Q: The target is an arylsulfatase from Roseobacteraceae: MVKITCLHTAQVHVDRFDGLFAAQGWDGALDHIVRPDLLARAQADGIEAVAEDLHTLLEGAEGVDAVLCTCSTLGPLVDRFDRPTVLRIDRPAMTAAAAYPDVLIAVCLESTRSASLALFEDCAKGTAAQAQVVICPAAWPHFEAGDMNAFYRQIAQSVGQAVIAAPQTACIVLAQASMQGAAMLLSDMGVPVLATPVLAVRQAIRIARQAPA

The starting design is a 68-residue minibinder: MSLEEIIEEAIKQFLILVEAAKNGGDKEELKEQFIDMFLYYWDKSNGNEYIYEVMEKLFEIFLKILKN

The two are predicted to dock like this:
């Protein structure tokens, strides 16, 4: 049976990604590893503090047909692990965003800022695409409290103001998986709003199905 | 709730909002009511992508109705 493992840093993503994979027609095995401690340590002590633990987790998962790491903060460590079957959640969205000349990348965590911009620059090599990063720091406490309505509304408010201040914006990327619901609230801004989860799920399925039978 | 039940209820609520828009309801208030409906059914579906896609299409239609 073809198997995908999701690596999360928030419990809320388990049910969400079960639904996302089902909506994409996934009929293989799907399991979840939830490590909120890795995000907490990365926020407190920097991403290098969790590098060894994440490496060990990813090594233990190499037997599955694909691994999807749904935490954008851990993305640079996923890239450093450098396996074709291990995908960081934000790469497919950043690749799609690189088709636009002026991209606004929104994050809720300062720990994700530099990783998200570096990923975009990697995806945009050889193009004229440029990006700037907007931090929505007032939103993250709402996510931690489980107040998803307030979370999405704060993101939409912060991003909306940033687009007004940067009217050449041609595309918005919501770089953290938790932010997806805010895309609906931004849908009347007149530019594409890309969230990470659906594109990443589609790519994880493609990766898993390319494995030998 | 099943996906069918969620979709059926969301369509009923959407049609109520459309009628309010045709009767001269406040555009920003009705837009906020749609967003509240989206967040309610999105949560009831545990973040199901089919529900998200349905709501996205309904919102595109609703925004066109509000502009006219």

Where do they meet?

A: Binder helices 2 and 3 cover a mostly helical site. The binder's Ile35, Phe38, Tyr52, Glu56 and Phe59 gather around target Gly181, Met184 and Leu185, while its Leu39 rests on target Asn149 and Tyr152. Salt bridges join binder Glu32 and Asp36 to target Arg153, and binder Lys31 to target Asp188. All structures and binding effects here are computed, and would need experiments to confirm them.

Q: Where does L63H fall: stronger binder, weaker binder or no change?

A: No real change is predicted. Histidine in helix 3 lies against target Asp188 just as leucine does, so the starting design remains our baseline, the best so far.

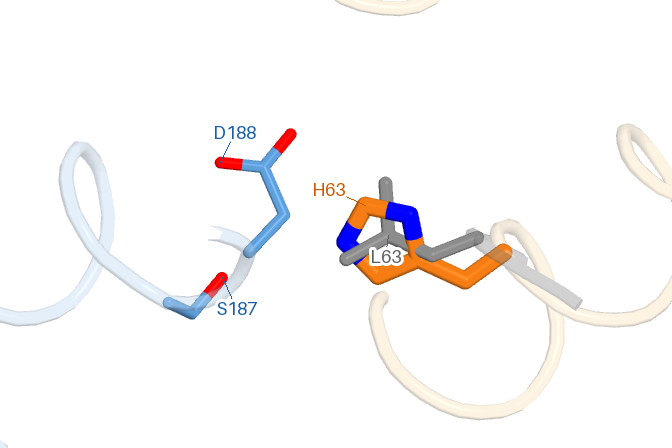
L63H near target Ser187 and Asp188, with the old side chain gray, the new one orange and target residues blue. Dashes in these pictures mark polar contacts in a single prediction; the text goes by what most predictions agree on, which may be fewer bonds.

Q: Would you expect F38M to loosen the binder's hold?

A: Yes, the predicted hold loosens. Phenylalanine in helix 2 touches target Gly181 and Met184, whereas methionine touches Met184 and Leu185. Some neighbors gain contacts, but binder Glu56 and Phe59 lose target Met184. A flat ring may cover the surface at glycine better than a flexible chain.

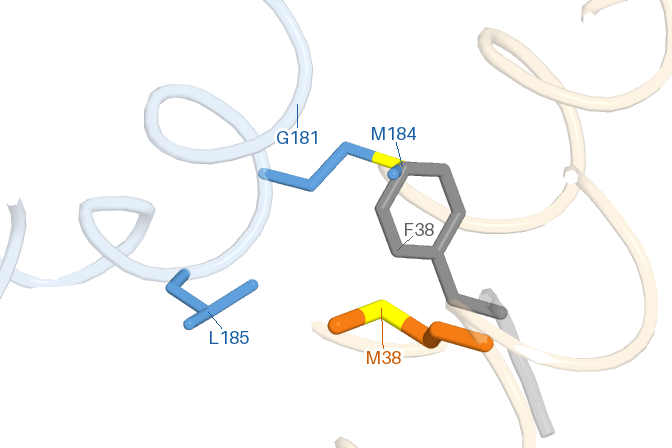
F38M beside target Gly181, Met184 and Leu185.

Q: Imagine a variant differing from the baseline only by Y50L, Y52V and E56Y. How would its affinity compare?

A: Predicted affinity is far lower. In helix 3, Tyr50 and Tyr52 hydrogen-bond to the target backbone at Ala23 and Met184 respectively, and Glu56 leans on that methionine. Leucine and valine side chains cannot make those bonds, but the variant has no reliable placement, and no single change can be blamed.

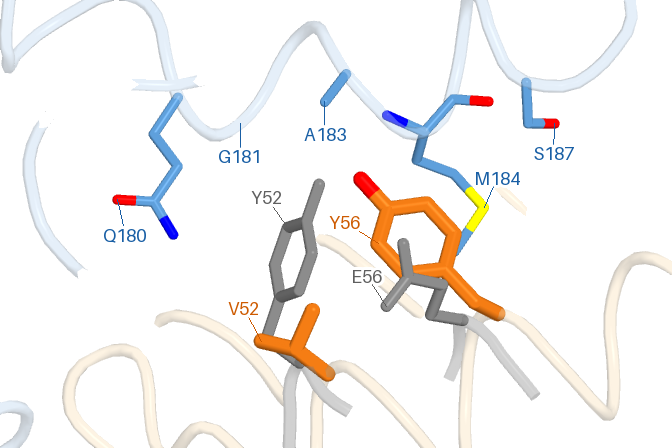
E56Y and Y52V with target Gln180, Gly181, Ala183, Met184 and Ser187.

Q: How would you sort I35V, E49R and Y52S together: stronger, weaker or unchanged?

A: Much weaker, by prediction. In the baseline, Ile35 meets target Leu185, Glu49 hydrogen-bonds to target Gln180, and Tyr52 holds target Met184. Shrinking two side chains and reversing a charge could disturb all of these, but the variant's position is too uncertain to tell.

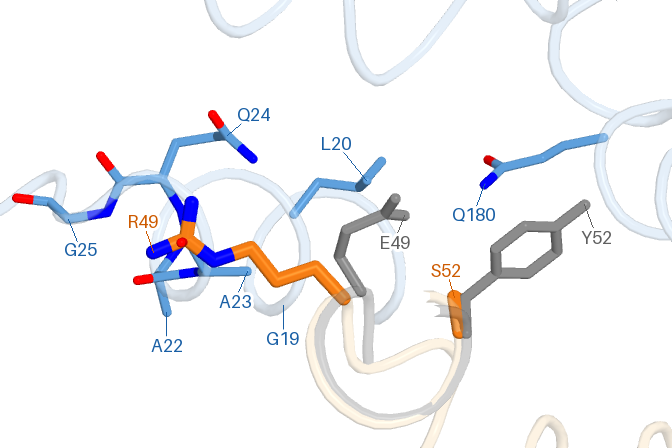
E49R and Y52S, laid onto the earlier design's pose, with target Gly19, Leu20, Ala22, Ala23, Gln24, Gly25 and Gln180.

Q: Would K31Y loosen the hold?

A: Yes, it is expected to. Lys31 in helix 2 forms a salt bridge with target Asp188, while tyrosine only grazes that residue and target Leu185. The ring seems to give up a charge pair for little packing in return.

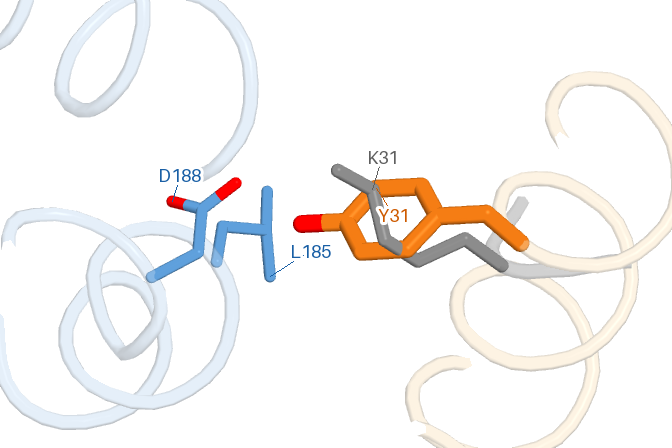
K31Y near target Leu185 and Asp188.

Q: Suppose the only change is M55W. How does affinity compare?

A: It is computed to be far lower. Met55 in helix 3 only brushes target Met184, yet with tryptophan no dependable bound arrangement emerges. The bulky ring may crowd the interface or the binder's own helices, though the contacts do not settle this.

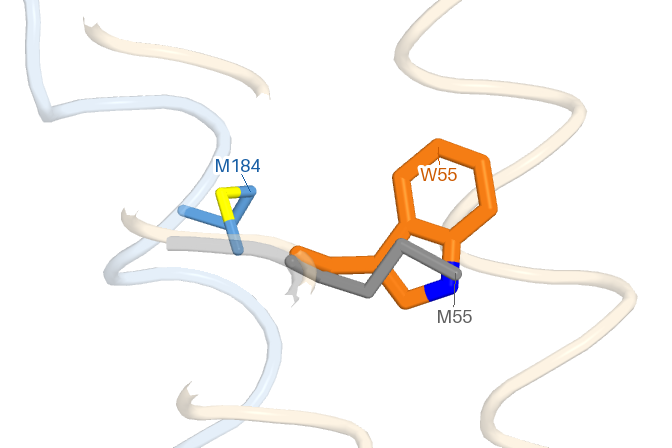
M55W beside target Met184.

Q: Which bin does E49Q belong in: stronger, weaker or no change?

A: Stronger, as modelled, so it enters the baseline. Like glutamate, glutamine in helix 3 touches target Leu20 and Ala23 and hydrogen-bonds to Gln180, though it no longer clearly reaches target Val198. A neutral amide probably costs less than a charge to bury against this nonpolar patch.

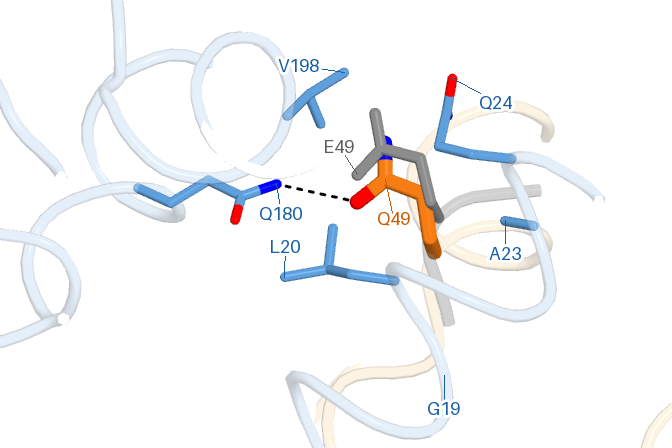
E49Q among target Gly19, Leu20, Ala23, Gln24, Gln180 and Val198.

Q: Would you expect M55L to loosen that baseline's hold?

A: Yes, the modelled hold loosens. Both side chains merely skim target Met184, but binder Tyr50 loses its packing against target Ala23. Branched leucine may alter how helix 3 sits.

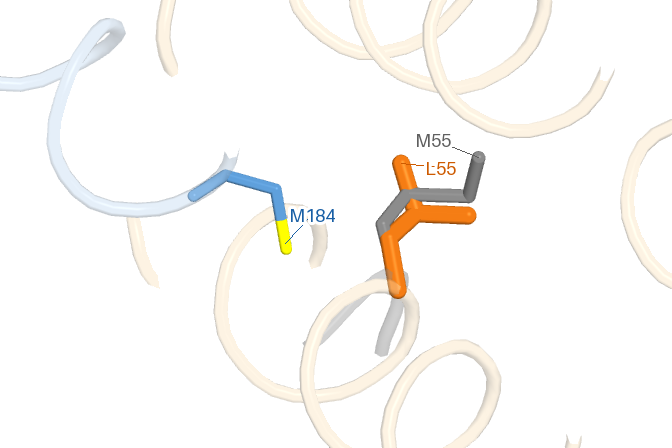
M55L beside target Met184.

Q: Picture the baseline with just K67R. What happens to affinity?

A: Predicted affinity is comparable. Neither side chain makes lasting contact with the target from this end of helix 3, and the positive charge is preserved. The baseline keeps lysine.

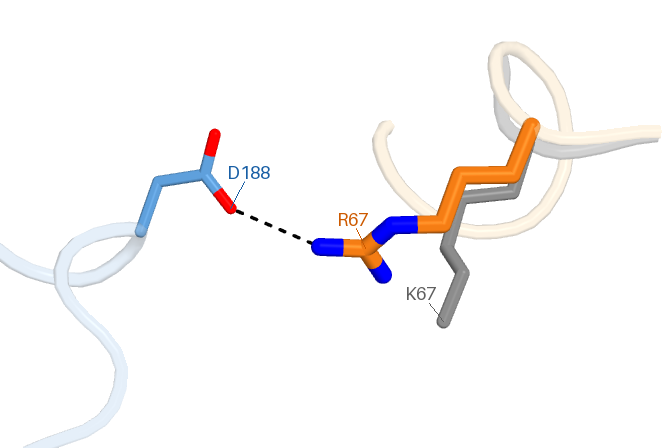
K67R with target Asp188.

Q: Does E56V make a stronger binder, a weaker one or no difference?

A: A weaker one, in the prediction. Glu56 in helix 3 lies against target Met184, which valine hardly reaches. Binder Phe34 picks up a contact with that methionine, apparently without making up for the shorter side chain.

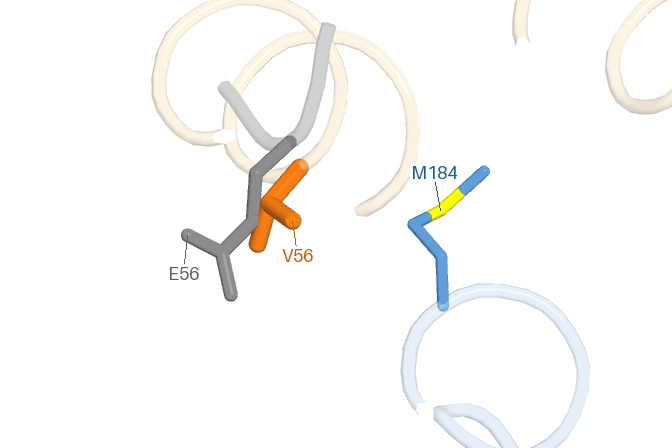
E56V beside target Met184.

Q: Should Y50I loosen the grip?

A: No, the expected grip is about the same. Tyr50 in helix 3 rests on target Ala23 and isoleucine scarcely touches it, suggesting that this contact contributes little. Tyrosine stays.

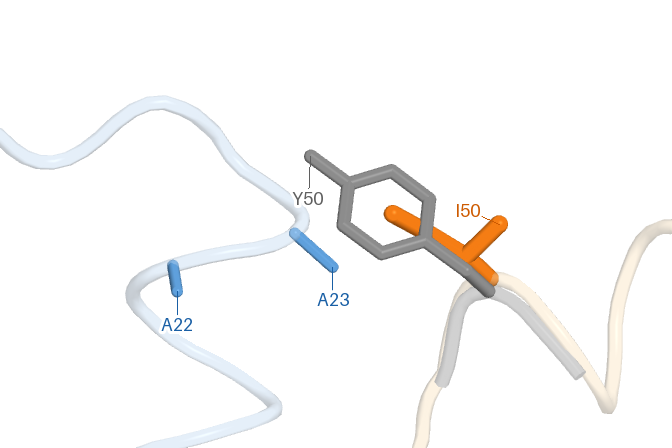
Y50I near target Ala22 and Ala23.

Q: If a variant differs only by G47E, how does its affinity compare?

A: Predicted affinity is higher. Glycine in this binder loop hardly meets target Arg16. Glutamate lies along that arginine, forms a salt bridge with it and hydrogen-bonds to target Tyr152, which plausibly explains the gain. The baseline now carries G47E and E49Q.

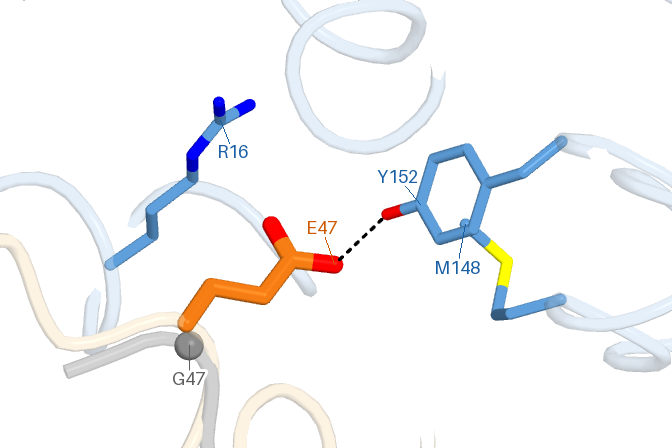
G47E with target Arg16, Met148 and Tyr152.

Q: How would you class I35Y: stronger, weaker or unchanged?

A: Weaker, as computed. Isoleucine in helix 2 touches target Leu185; tyrosine adds target Tyr152 and Met184 and a hydrogen bond to the Gly181 backbone. Other contacts form too, but binder Glu47 and Tyr52 lose their hydrogen bonds to target Tyr152 and Met184, and binder Phe38 leaves target Leu185. The larger ring may gain its contacts at its neighbors' expense.

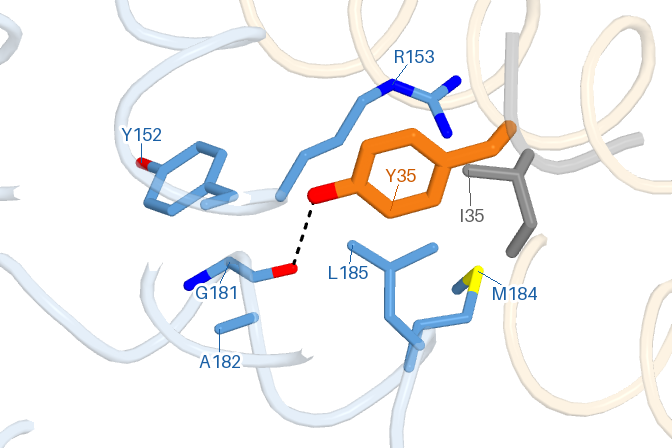
I35Y among target Tyr152, Arg153, Gly181, Ala182, Met184 and Leu185.

Q: Would F38N, E47V and M55Y together loosen the hold?

A: Yes, the predicted loss is large. They remove the binder's ring over target Gly181, Met184 and Leu185, take away the charge paired with target Arg16, and add bulk at binder position 55. Any of these could matter, and there is no trustworthy pose from which to read new contacts.

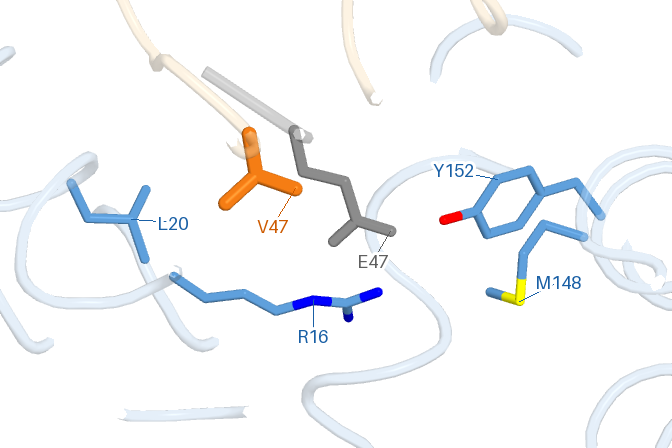
E47V with target Arg16, Leu20, Met148 and Tyr152.

Q: Imagine L39N alone on the baseline. Where would affinity stand?

A: Far lower, by prediction. Leu39 in helix 2 sits against target Asn149 and Tyr152. Asparagine hydrogen-bonds to the former but leaves the latter, and binder Phe38, Trp42 and Glu47 also lose contacts. Binder Asp36 gains a bond to target Asn149, but polar bonds seem a poor substitute for nonpolar packing here.

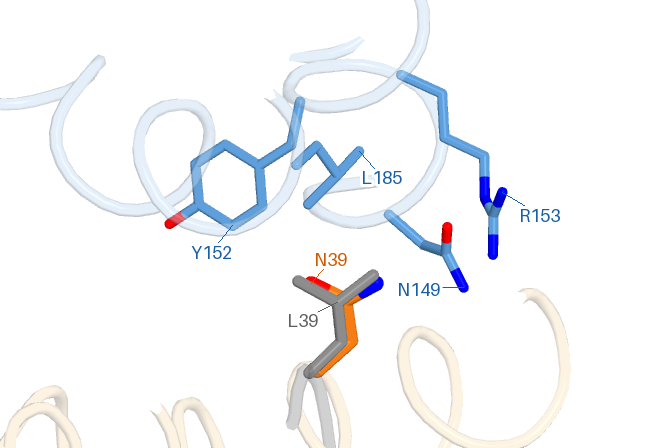
L39N among target Asn149, Tyr152, Arg153 and Leu185.

Q: Sort the combination I35Y, W42Y and F59I: stronger, weaker or no change?

A: Stronger in the prediction, and all three join the baseline. Binder Tyr35 touches target Leu185, as isoleucine does. In helix 2, Trp42 contacts target Tyr152, Gln180 and Gly181, while the smaller Tyr42 keeps only the packing against Tyr152, without the hydrogen bond. In helix 3, Ile59 retains target Met184 and adds Ser187. Binder Lys31 and Leu39 gain packing, Gln49 and Glu56 lose some, and Glu28 approaches the like-charged target Asp188.

Since I35Y alone is unfavorable, the smaller residues at 42 and 59 may help accommodate it, but no variant separates their effects.

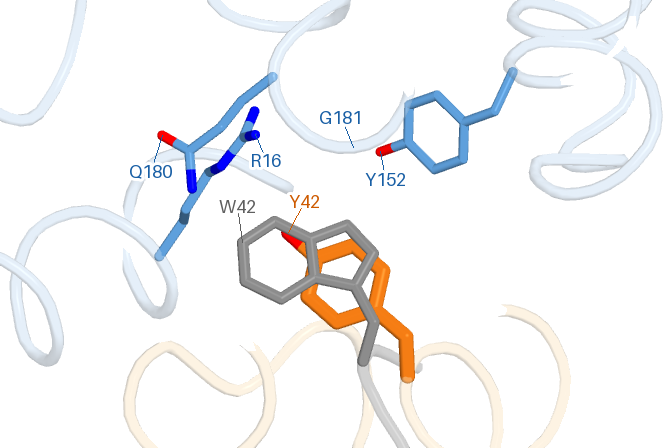
W42Y with target Arg16, Tyr152, Gln180 and Gly181.

Q: Which design is best overall?

A: The one carrying I35Y, W42Y, G47E, E49Q and F59I. It is predicted to bind far better than the start, with a confidently modelled interface. Its sequence is: MSLEEIIEEAIKQFLILVEAAKNGGDKEELKEQFYDMFLYYYDKSNENQYIYEVMEKLIEIFLKILKN

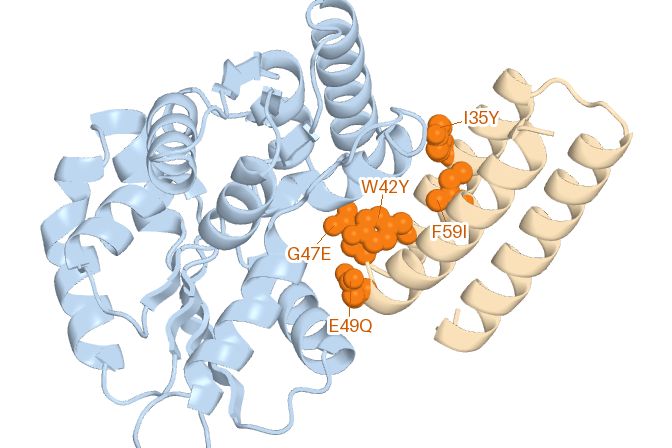
The whole final complex, with the target pale blue, the binder pale orange and side chains that differ from the start as orange spheres.

Q: What does this target want from a binder?

A: The predictions favor a nonpolar center, with binder Phe38 over target Gly181, Met184 and Leu185, and binder Leu39 against target Tyr152. The best design also keeps Tyr52 bonded to the backbone of target Met184, though that tyrosine is never changed alone. Binder Tyr35, Tyr42 and Ile59 are supported only as a set.

Around the center, they favor a neutral amide at binder position 49, lysine at 31 facing target Asp188, and glutamate at 47. In the final complex that glutamate meets target Met148 and Tyr152 rather than Arg16, so its salt bridge may be dispensable. Binder Glu32 and Asp36 still pair with target Arg153, while binder positions 50, 63 and 67 tolerate the single changes tried.

The predictions argue against methionine at binder position 38, asparagine at 39, valine at 56, tyrosine at 31 or on its own at 35, and replacing Met55, however slight its contact with the target looks.